# Designing a Minibinder for a CoA-Binding Domain Protein

The target was a CoA-binding domain protein from *Aminomonas paucivorans*.

Target sequence: MTFEDIVRKWVCVPSRVALVGASPREDRPVSGIQAYLQARGFTVYPVNPAYRGASLGGVPCLGGLEDLPGPVDLVVLFLSPEKQAEALHQVRRLSPTPVVWFQPGAENPLGAENLRREGVEVVEDCILATHKRLCGKA

Starting binder: SRLRERLSPETYALMEELLRLRPDPAGQARFAELVEENRARVRELFRALGRNLTEERYRKIREYGPDYFRNYVYINED

Backbone model:
């Protein structure tokens, strides 16, 4: 799928999204992005072992992707590249395999290349900026 | 704090100003103006963050504004 196809299918229509590196802190971009997506009808699963069981955005935070209650369409990474190894390992176990979305600052060229070689759809962009600019419904 | 040690005082001050701007039309306009006027300092900032300021990244920072930019500054260090 092209970037435009992914956006039309999973960003401009409410979808199921795991946010890896979720945070209760208001100054972290992930907390604002969680609120934005939830307000627009997305099903959001915050994931962070440091906050497992805490209520983030009104939903329980999961310890890992293995704790997802069902399939997701997007896995969005808010982790620096050196912190991504476990999440990328866990993503490969998800079926069907979601799109892996690297937020700005989370870009991982080697990890992304490896995922693409395995047939995984990958995006390196900001999901908030993408929604605001490309999904005509403000 | 670690950025304060790796940045000139002028670039650190620019970073703080960029982070305070709101994503409304006036804030976006000021953000884009500051980024355009200060490309070398934005490049200095990105080197301190461990990243190159590619043409595409620079364009996206200017075009998408504060919400996009703060992702780079606040990426989880843990």
């Amino acid at each position: 799928m092209t970037f435009e196809d992914i956006v039309r299918k999973w960003v401009c229509v409410p979808s199921r999204v795991a946010l890896v590196g979720a945070s209760p802190r208001e100054d972290r971009p992930v907390s604002g992005i969680q609120a934005y997506l939830q307000a627009r009808g997305f099903t959001v699963y915050p994931v962070n072992p440091a906050y497992r069981g805490a209520s983030l955005g009104g939903v329980p935070c999961l310890g890992g992707l293995e704790d997802l209650p069902g399939p997701v369409d997007l896995v969005v990474l808010f982790l620096s590249p050196e912190k991504q190894a476990e999440a990328l390992h866990q993503v490969r176990r998800l079926s069907p395999t979601p799109v892996v979305w690297f937020q700005p600052g989370a870009e991982n060229p080697l990890g992304a290349e490896n995922l693409r070689r395995e047939g995984v759809e990958v995006v390196e962009d900001c999901i908030l900026a993408t929604h605001k600019r490309l999904c005509g419904k403000a | 704090s670690r950025l304060r040690e790796r940045l000139s005082p002028e670039t650190y001050a620019l970073m703080e100003e960029l982070l305070r701007l709101r994503p409304d039309p006036a804030g976006q306009a000021r953000f884009a103006e500051l980024v355009e006027e200060n490309r070398a300092r934005v490049r200095e900032l990105f080197r301190a963050l461990g990243r190159n300021l590619t043409e595409e990244r620079y364009r996206k920072i200017r075009e998408y504004g504060p919400d996009y930019f703060r992702n780079y500054v606040y990426i989880n260090e843990d």

All structures and outcomes described here were predicted by computer, and none was measured in an experiment.

## The binder's sixth helix and its neighbours

Round 1 mutated binder Arg70 to Gln and Tyr72 to Lys. Arg70 had hydrogen-bonded to the backbone of target Asp27, while Tyr72 lay against target Pro104, Gly105 and Glu107 and hydrogen-bonded to that glutamate. Predicted affinity fell, so the starting design remained the reference, the best design so far and the base for each new round. Gln70 only grazed target Pro29. Lys72 formed a salt bridge with Glu107, but binder Arg57 lost its own, so the lysine may have sacrificed ring packing for little electrostatic gain.

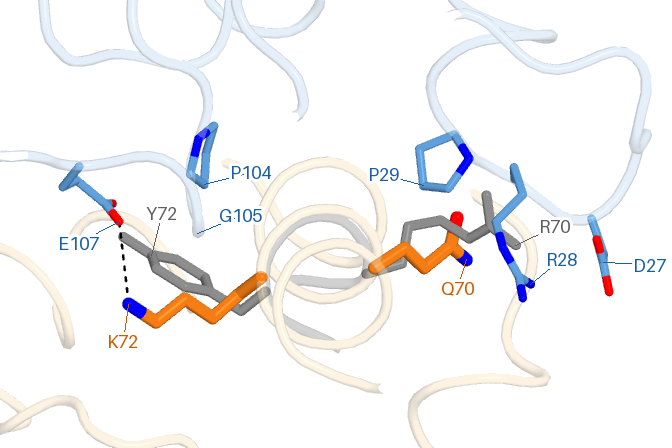
Binder Tyr72 to Lys and Arg70 to Gln, with old side chains in gray, new ones in orange, and target residues including Asp27, Pro29, Pro104 and Glu107 in blue. Only one of the repeated predictions is pictured each time, with dashes for its possible hydrogen bonds; a bond that most other predictions lack is treated as absent in the text.

In round 2, binder Arg57 to Lys and Tyr72 to Glu altered two partners of target Glu107, one salt-bridged and the other hydrogen-bonded. Computed binding was essentially unchanged, and the reference stood. Lys57 kept the bridge, while Glu72 still touched target Pro104 but brought a like charge near Glu107. The contacts do not explain why this was tolerated.

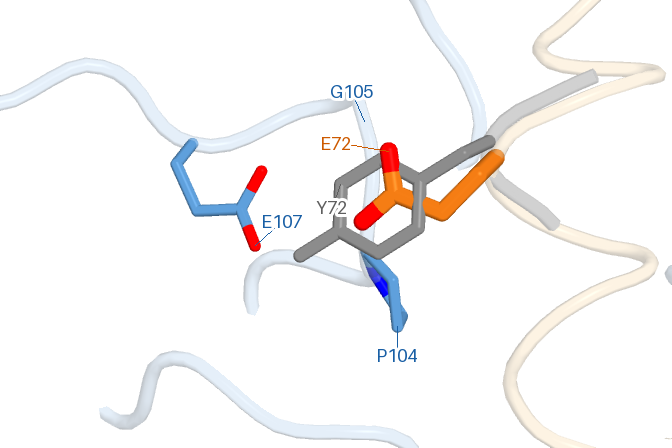
Binder Tyr72 to Glu beside target Pro104, Gly105 and Glu107.

Round 3 combined binder Glu63 to Leu, Arg70 to Leu and Ile75 to Leu. Glu63 and Arg70 had made backbone-mediated hydrogen bonds with target Arg133 and Asp27, respectively, and Ile75 sat against target Phe78, Leu79, Gly105 and Ala106. The modelled interface deteriorated. Leu63 rested on Arg133, Leu70 brushed target Pro29, and Leu75 kept the same neighbours. Lost hydrogen bonds or leucine's different branching could have been responsible.

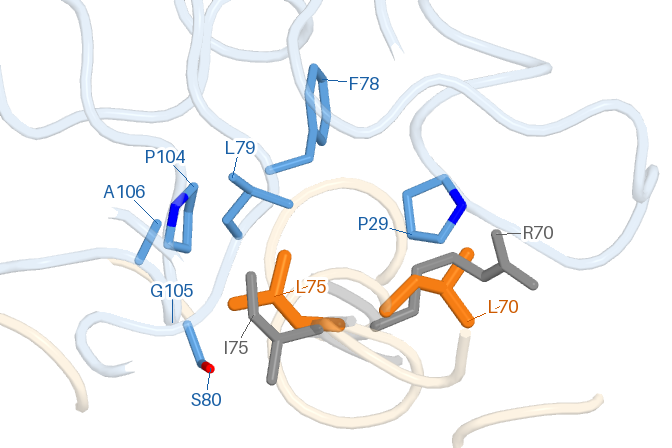
Binder Ile75 to Leu and Arg70 to Leu, with target Pro29, Phe78, Leu79 and Ala106.

Round 4 paired binder Lys60 to Ser with Tyr72 to Lys, affecting the salt bridge to target Asp125 and the packing around target Pro104. The design was predicted to bind far more weakly, and no reliable binding arrangement emerged. Serine is short and uncharged, so losing the bridge plausibly compounded the loss of the ring.

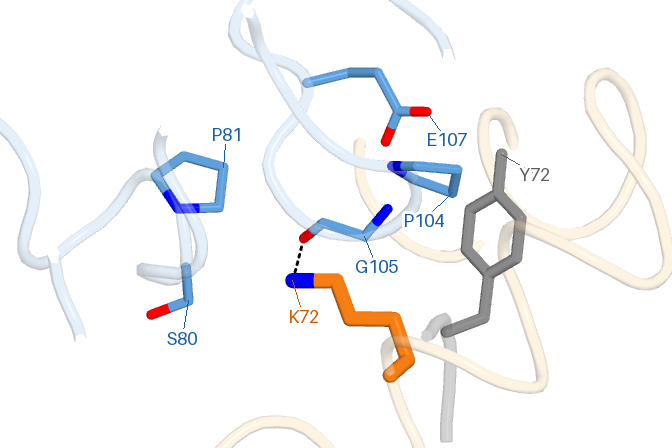
Binder Tyr72 to Lys near target Pro104, Gly105 and Glu107.

Round 5 changed binder Tyr64 to Leu, Tyr68 to Leu and Asn71 to Asp. Tyr64 had covered target Ala129 and Arg133, and Tyr68 target Pro104 and Cys126. Asn71 lay against target Pro29 and Pro104 and hydrogen-bonded to Gln103. Computed binding went down steeply, and the binder could not be placed with confidence. Removing two rings while putting a charge between prolines probably disrupted the centre of the interface.

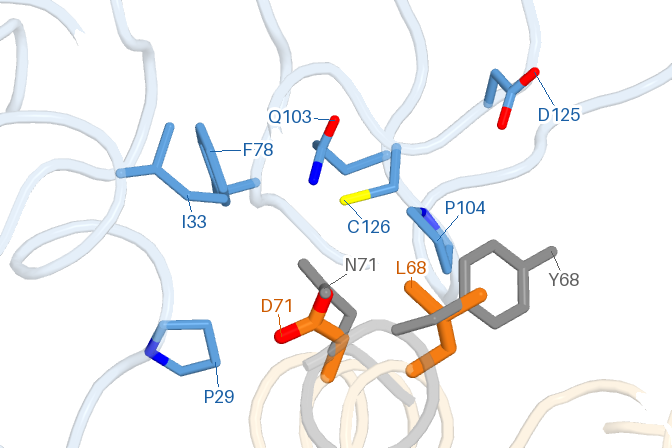
Binder Asn71 to Asp and Tyr68 to Leu, with target Pro29, Gln103, Pro104 and Cys126.

## Around target Gln103 and Gly105

Round 6 tested binder Arg51 to Ser and Asn71 to Met. Arg51 reached from a loop to touch target Gly105 and hydrogen-bond to its backbone, and Asn71 was the partner of target Gln103. The pair was predicted to impair binding. Ser51 made no lasting contact. Met71 added packing against target Ile33, Cys126 and Leu128 but gave up the hydrogen bond.

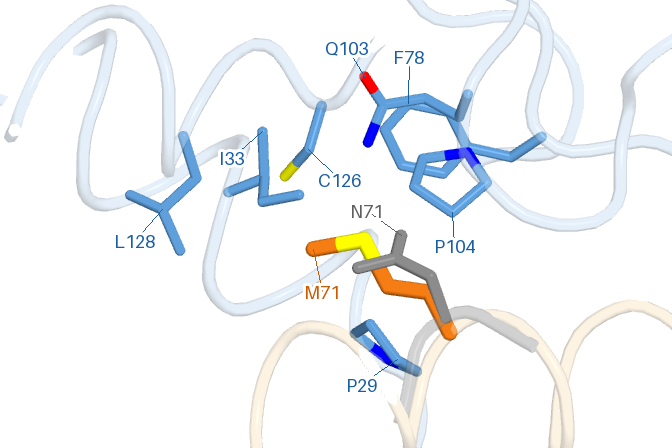
Binder Asn71 to Met among target Pro29, Ile33, Gln103, Pro104 and Leu128.

Round 7 again made binder Asn71 to Met, now with Asp78 to Ile at the chain's end, where the aspartate had only skimmed target Lys83. Predicted affinity dropped. Met71 again spread over nonpolar surface without bonding to target Gln103, and Ile78 scarcely reached target Asn48. Together, the methionine variants suggested that extra packing did not replace a well-placed amide, although neither isolated the mutation.

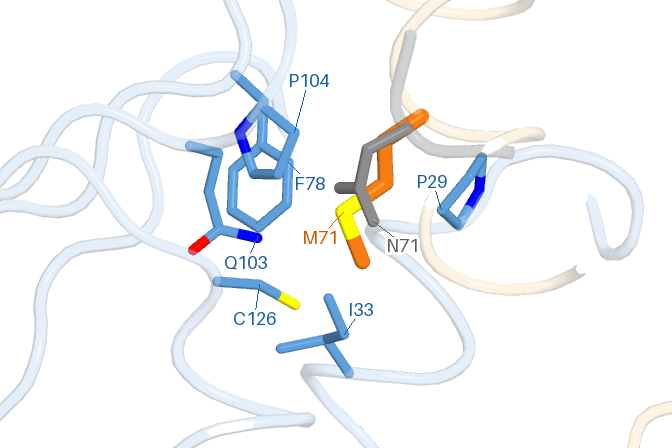
Binder Asn71 to Met with target Pro29, Ile33, Gln103 and Cys126.

Round 8 introduced binder Asp67 to Arg and Asn76 to Asp. Asp67 had touched target Leu128 and formed a salt bridge with target Lys132, whereas Asn76 hardly met target Ser80. The modelled interface deteriorated. Asp76 gained hydrogen bonds to Ser80, but Arg67 faced the positive Lys132, and binder Arg70 lost its bond to target Asp27. Turning attraction into repulsion likely outweighed the gain.

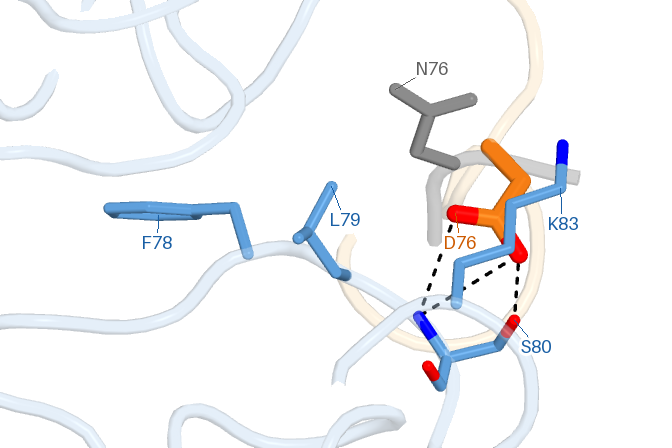
Binder Asn76 to Asp beside target Ser80 and Lys83.

Round 9 brought binder Arg51 to Tyr, Tyr68 to Phe and Glu77 to Ile. Arg51 had engaged target Gly105, Tyr68 lay on target Pro104 and Cys126, and Glu77 had no consistent partner. Computed binding held about level, and the reference was kept. Tyr51 and Phe68 reproduced the old contacts, and Ile77 stayed free, suggesting that neither the charge at 51 nor the hydroxyl at 68 was essential here.

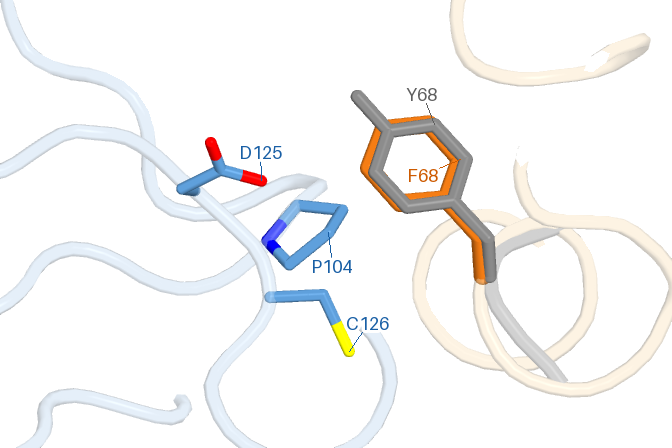
Binder Tyr68 to Phe with target Pro104, Asp125 and Cys126.

Round 10 reversed two binder charges, with Arg51 to Asp and Glu63 to Lys. The original residues had hydrogen-bonded with target Gly105 and Arg133, respectively. Predicted affinity fell sharply, leaving no dependable model of the complex. Repulsion was a plausible cause, since an aspartate at 51 would lie near target Glu107 and a lysine at 63 near Arg133.

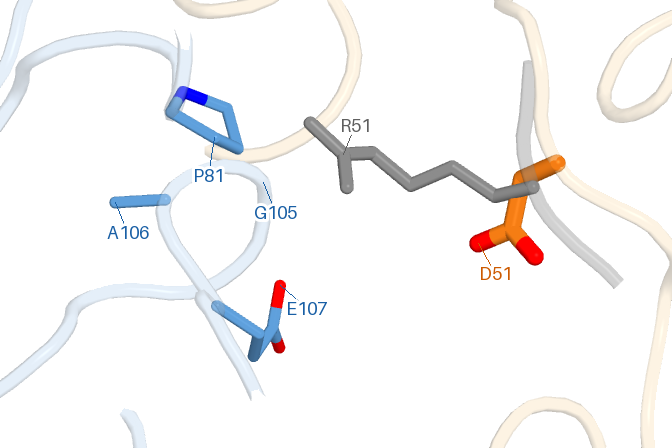
Binder Arg51 to Asp near target Pro81, Gly105 and Glu107.

## The Pro29 loop and the binder's tyrosines

Round 11 made binder Ala26 to Glu, at a position with no regular target contact, and Arg70 to Ile, at the residue bonded to the backbone of target Asp27. The design was predicted to bind more tightly and became the reference. Glu26 stayed clear of the target, Ile70 settled against target Pro29, and binder Asp67 gained packing on target Lys132. A compact nonpolar group may have suited the proline better than a long, charged one.

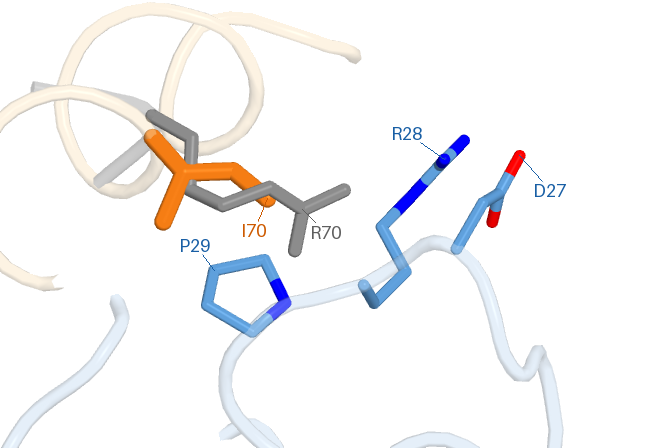
Binder Arg70 to Ile beside target Asp27, Arg28 and Pro29.

Round 12 mutated binder Tyr68 to Leu and Tyr74 to Met. The first ring had spanned target Pro104 and Cys126, and the second target Arg28 and Pro29. Computed binding went down. Each replacement kept only its proline contact, and a new salt bridge between binder Glu63 and target Arg133 evidently did not compensate. Broad rings probably covered these surfaces better.

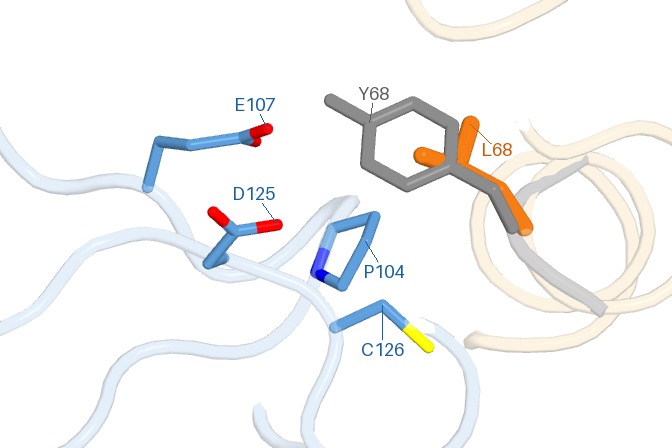
Binder Tyr68 to Leu with target Pro104 and Cys126.

Round 13 tried binder Tyr64 to Trp and Tyr68 to Phe, where the tyrosines had rested on target Ala129 and Arg133 and on target Pro104 and Cys126, respectively. The mutations were predicted to impair binding severely. Yet all those contacts survived, and Trp64 also reached target Thr130, so the contacts offered no explanation. Because Phe68 had been tolerated in round 9, the bulkier tryptophan was the likelier cause.

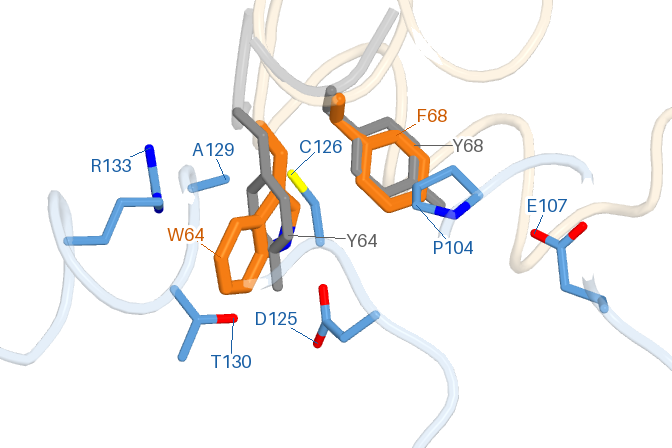
Binder Tyr64 to Trp and Tyr68 to Phe, with target Pro104, Cys126, Ala129, Thr130 and Arg133.

Round 14 combined binder Arg57 to Lys, Pro66 to Asn and Ile70 to Ala. Arg57 had formed a salt bridge with target Glu107, Pro66 had no stable target contact, and Ile70 leaned on target Pro29. Predicted affinity rose, and this design became the reference. Lys57 and Ala70 only grazed the former partners, and Asn66 made no contact. However, binder Arg51 now paired with Glu107, and binder Glu77 met target Arg28. Replacing a helical proline or trimming position 70 may have let the helix seat differently.

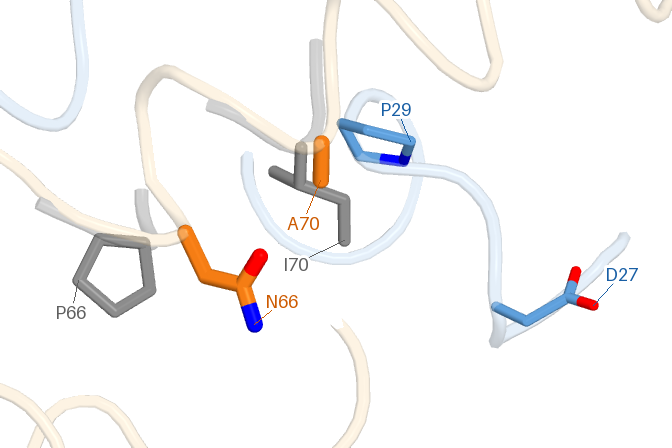
Binder Ile70 to Ala and Pro66 to Asn, with target Asp27 and Pro29.

## The binder's C-terminal end and the Arg51 loop

Round 15 changed binder Tyr68 to Met and Ile75 to Leu. Tyr68 had been touching target Pro104, and Ile75 target Phe78, Leu79, Ser80, Gly105 and Ala106. The design was predicted to bind more weakly. Met68 retained Pro104, but Leu75 lost Ser80. Binder Glu63 gained a salt bridge to target Arg133, while binder Arg51 lost the one to target Glu107. As in rounds 3 and 12, side-chain shape seemed to matter beyond hydrophobicity.

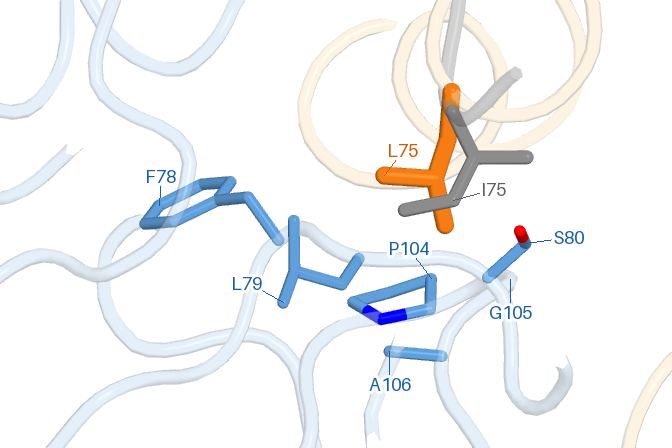
Binder Ile75 to Leu among target Phe78, Leu79, Ser80, Gly105 and Ala106.

Round 16 made binder Asn52 to Asp and Glu77 to Ala. Asn52 had no persistent target contact, while Glu77 had packed against target Arg28 and formed a salt bridge with it. The modelled interface improved, giving a new reference. Neither new residue held on to the target. Instead, binder Arg51 left target Gly105 and Glu107 to lie on Pro81 and pair with Glu82, and binder Asn76 hydrogen-bonded to the Gly105 backbone. The benefit probably came from this indirect rearrangement.

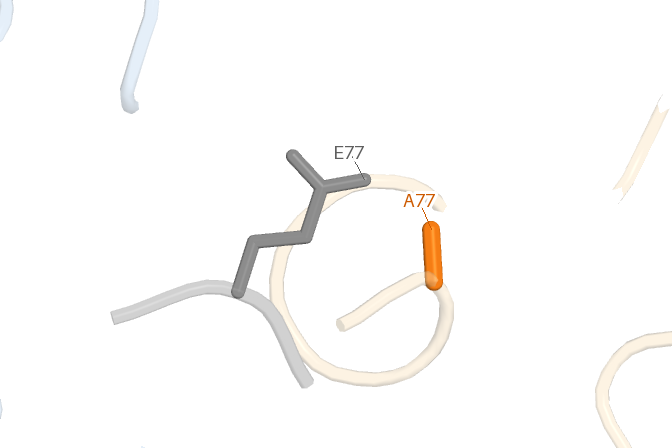
Binder Glu77 to Ala, with the earlier binder overlaid on the new pose and no target residue near enough to draw.

## The resulting interface

The round 16 design was the best overall, with a confidently modelled interface and much tighter predicted binding than the start. It carried Ala26 to Glu, Asn52 to Asp, Arg57 to Lys, Pro66 to Asn, Arg70 to Ala and Glu77 to Ala.

Final binder: SRLRERLSPETYALMEELLRLRPDPEGQARFAELVEENRARVRELFRALGRDLTEEKYRKIREYGNDYFANYVYINAD

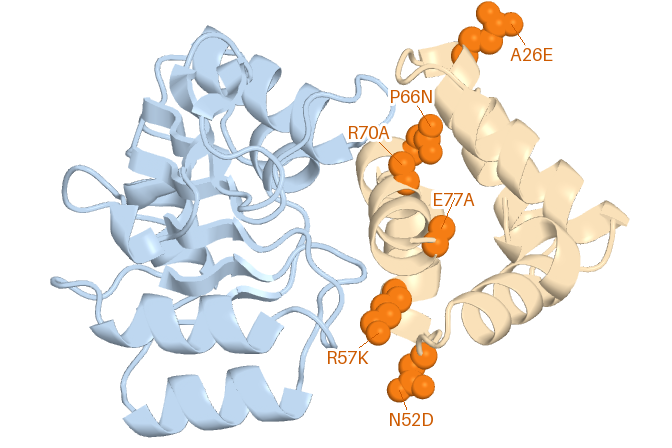
The whole final complex, with the target in pale blue, the binder in pale orange, and side chains differing from the start as orange spheres.

Although no mutation was tested alone, the predictions favored aromatic rings at binder positions 64 (on target Ala129 and Arg133), 68 (on Pro104 and Cys126) and 74 (on Arg28 and Pro29). Tyr72 remained on target Pro104, Gly105 and Glu107, though glutamate was tolerated there. They also favored the amide of binder Asn71 at target Gln103 and the beta-branched binder Ile75 at target Phe78 and Leu79.

Around this core, the favored charges were complementary: binder Lys60 with target Asp125, binder Asp67 with target Lys132, and binder Arg51 with target Glu82. Position 70 did best with alanine or isoleucine, and the gains came from rounds that changed the edges and left the core intact. The predictions argued against like charges at 51, 63 and 67, tryptophan at 64, aliphatic residues at 68, lysine at 72, leucine at 75, and trading the hydrogen bond at 71 for hydrophobic bulk.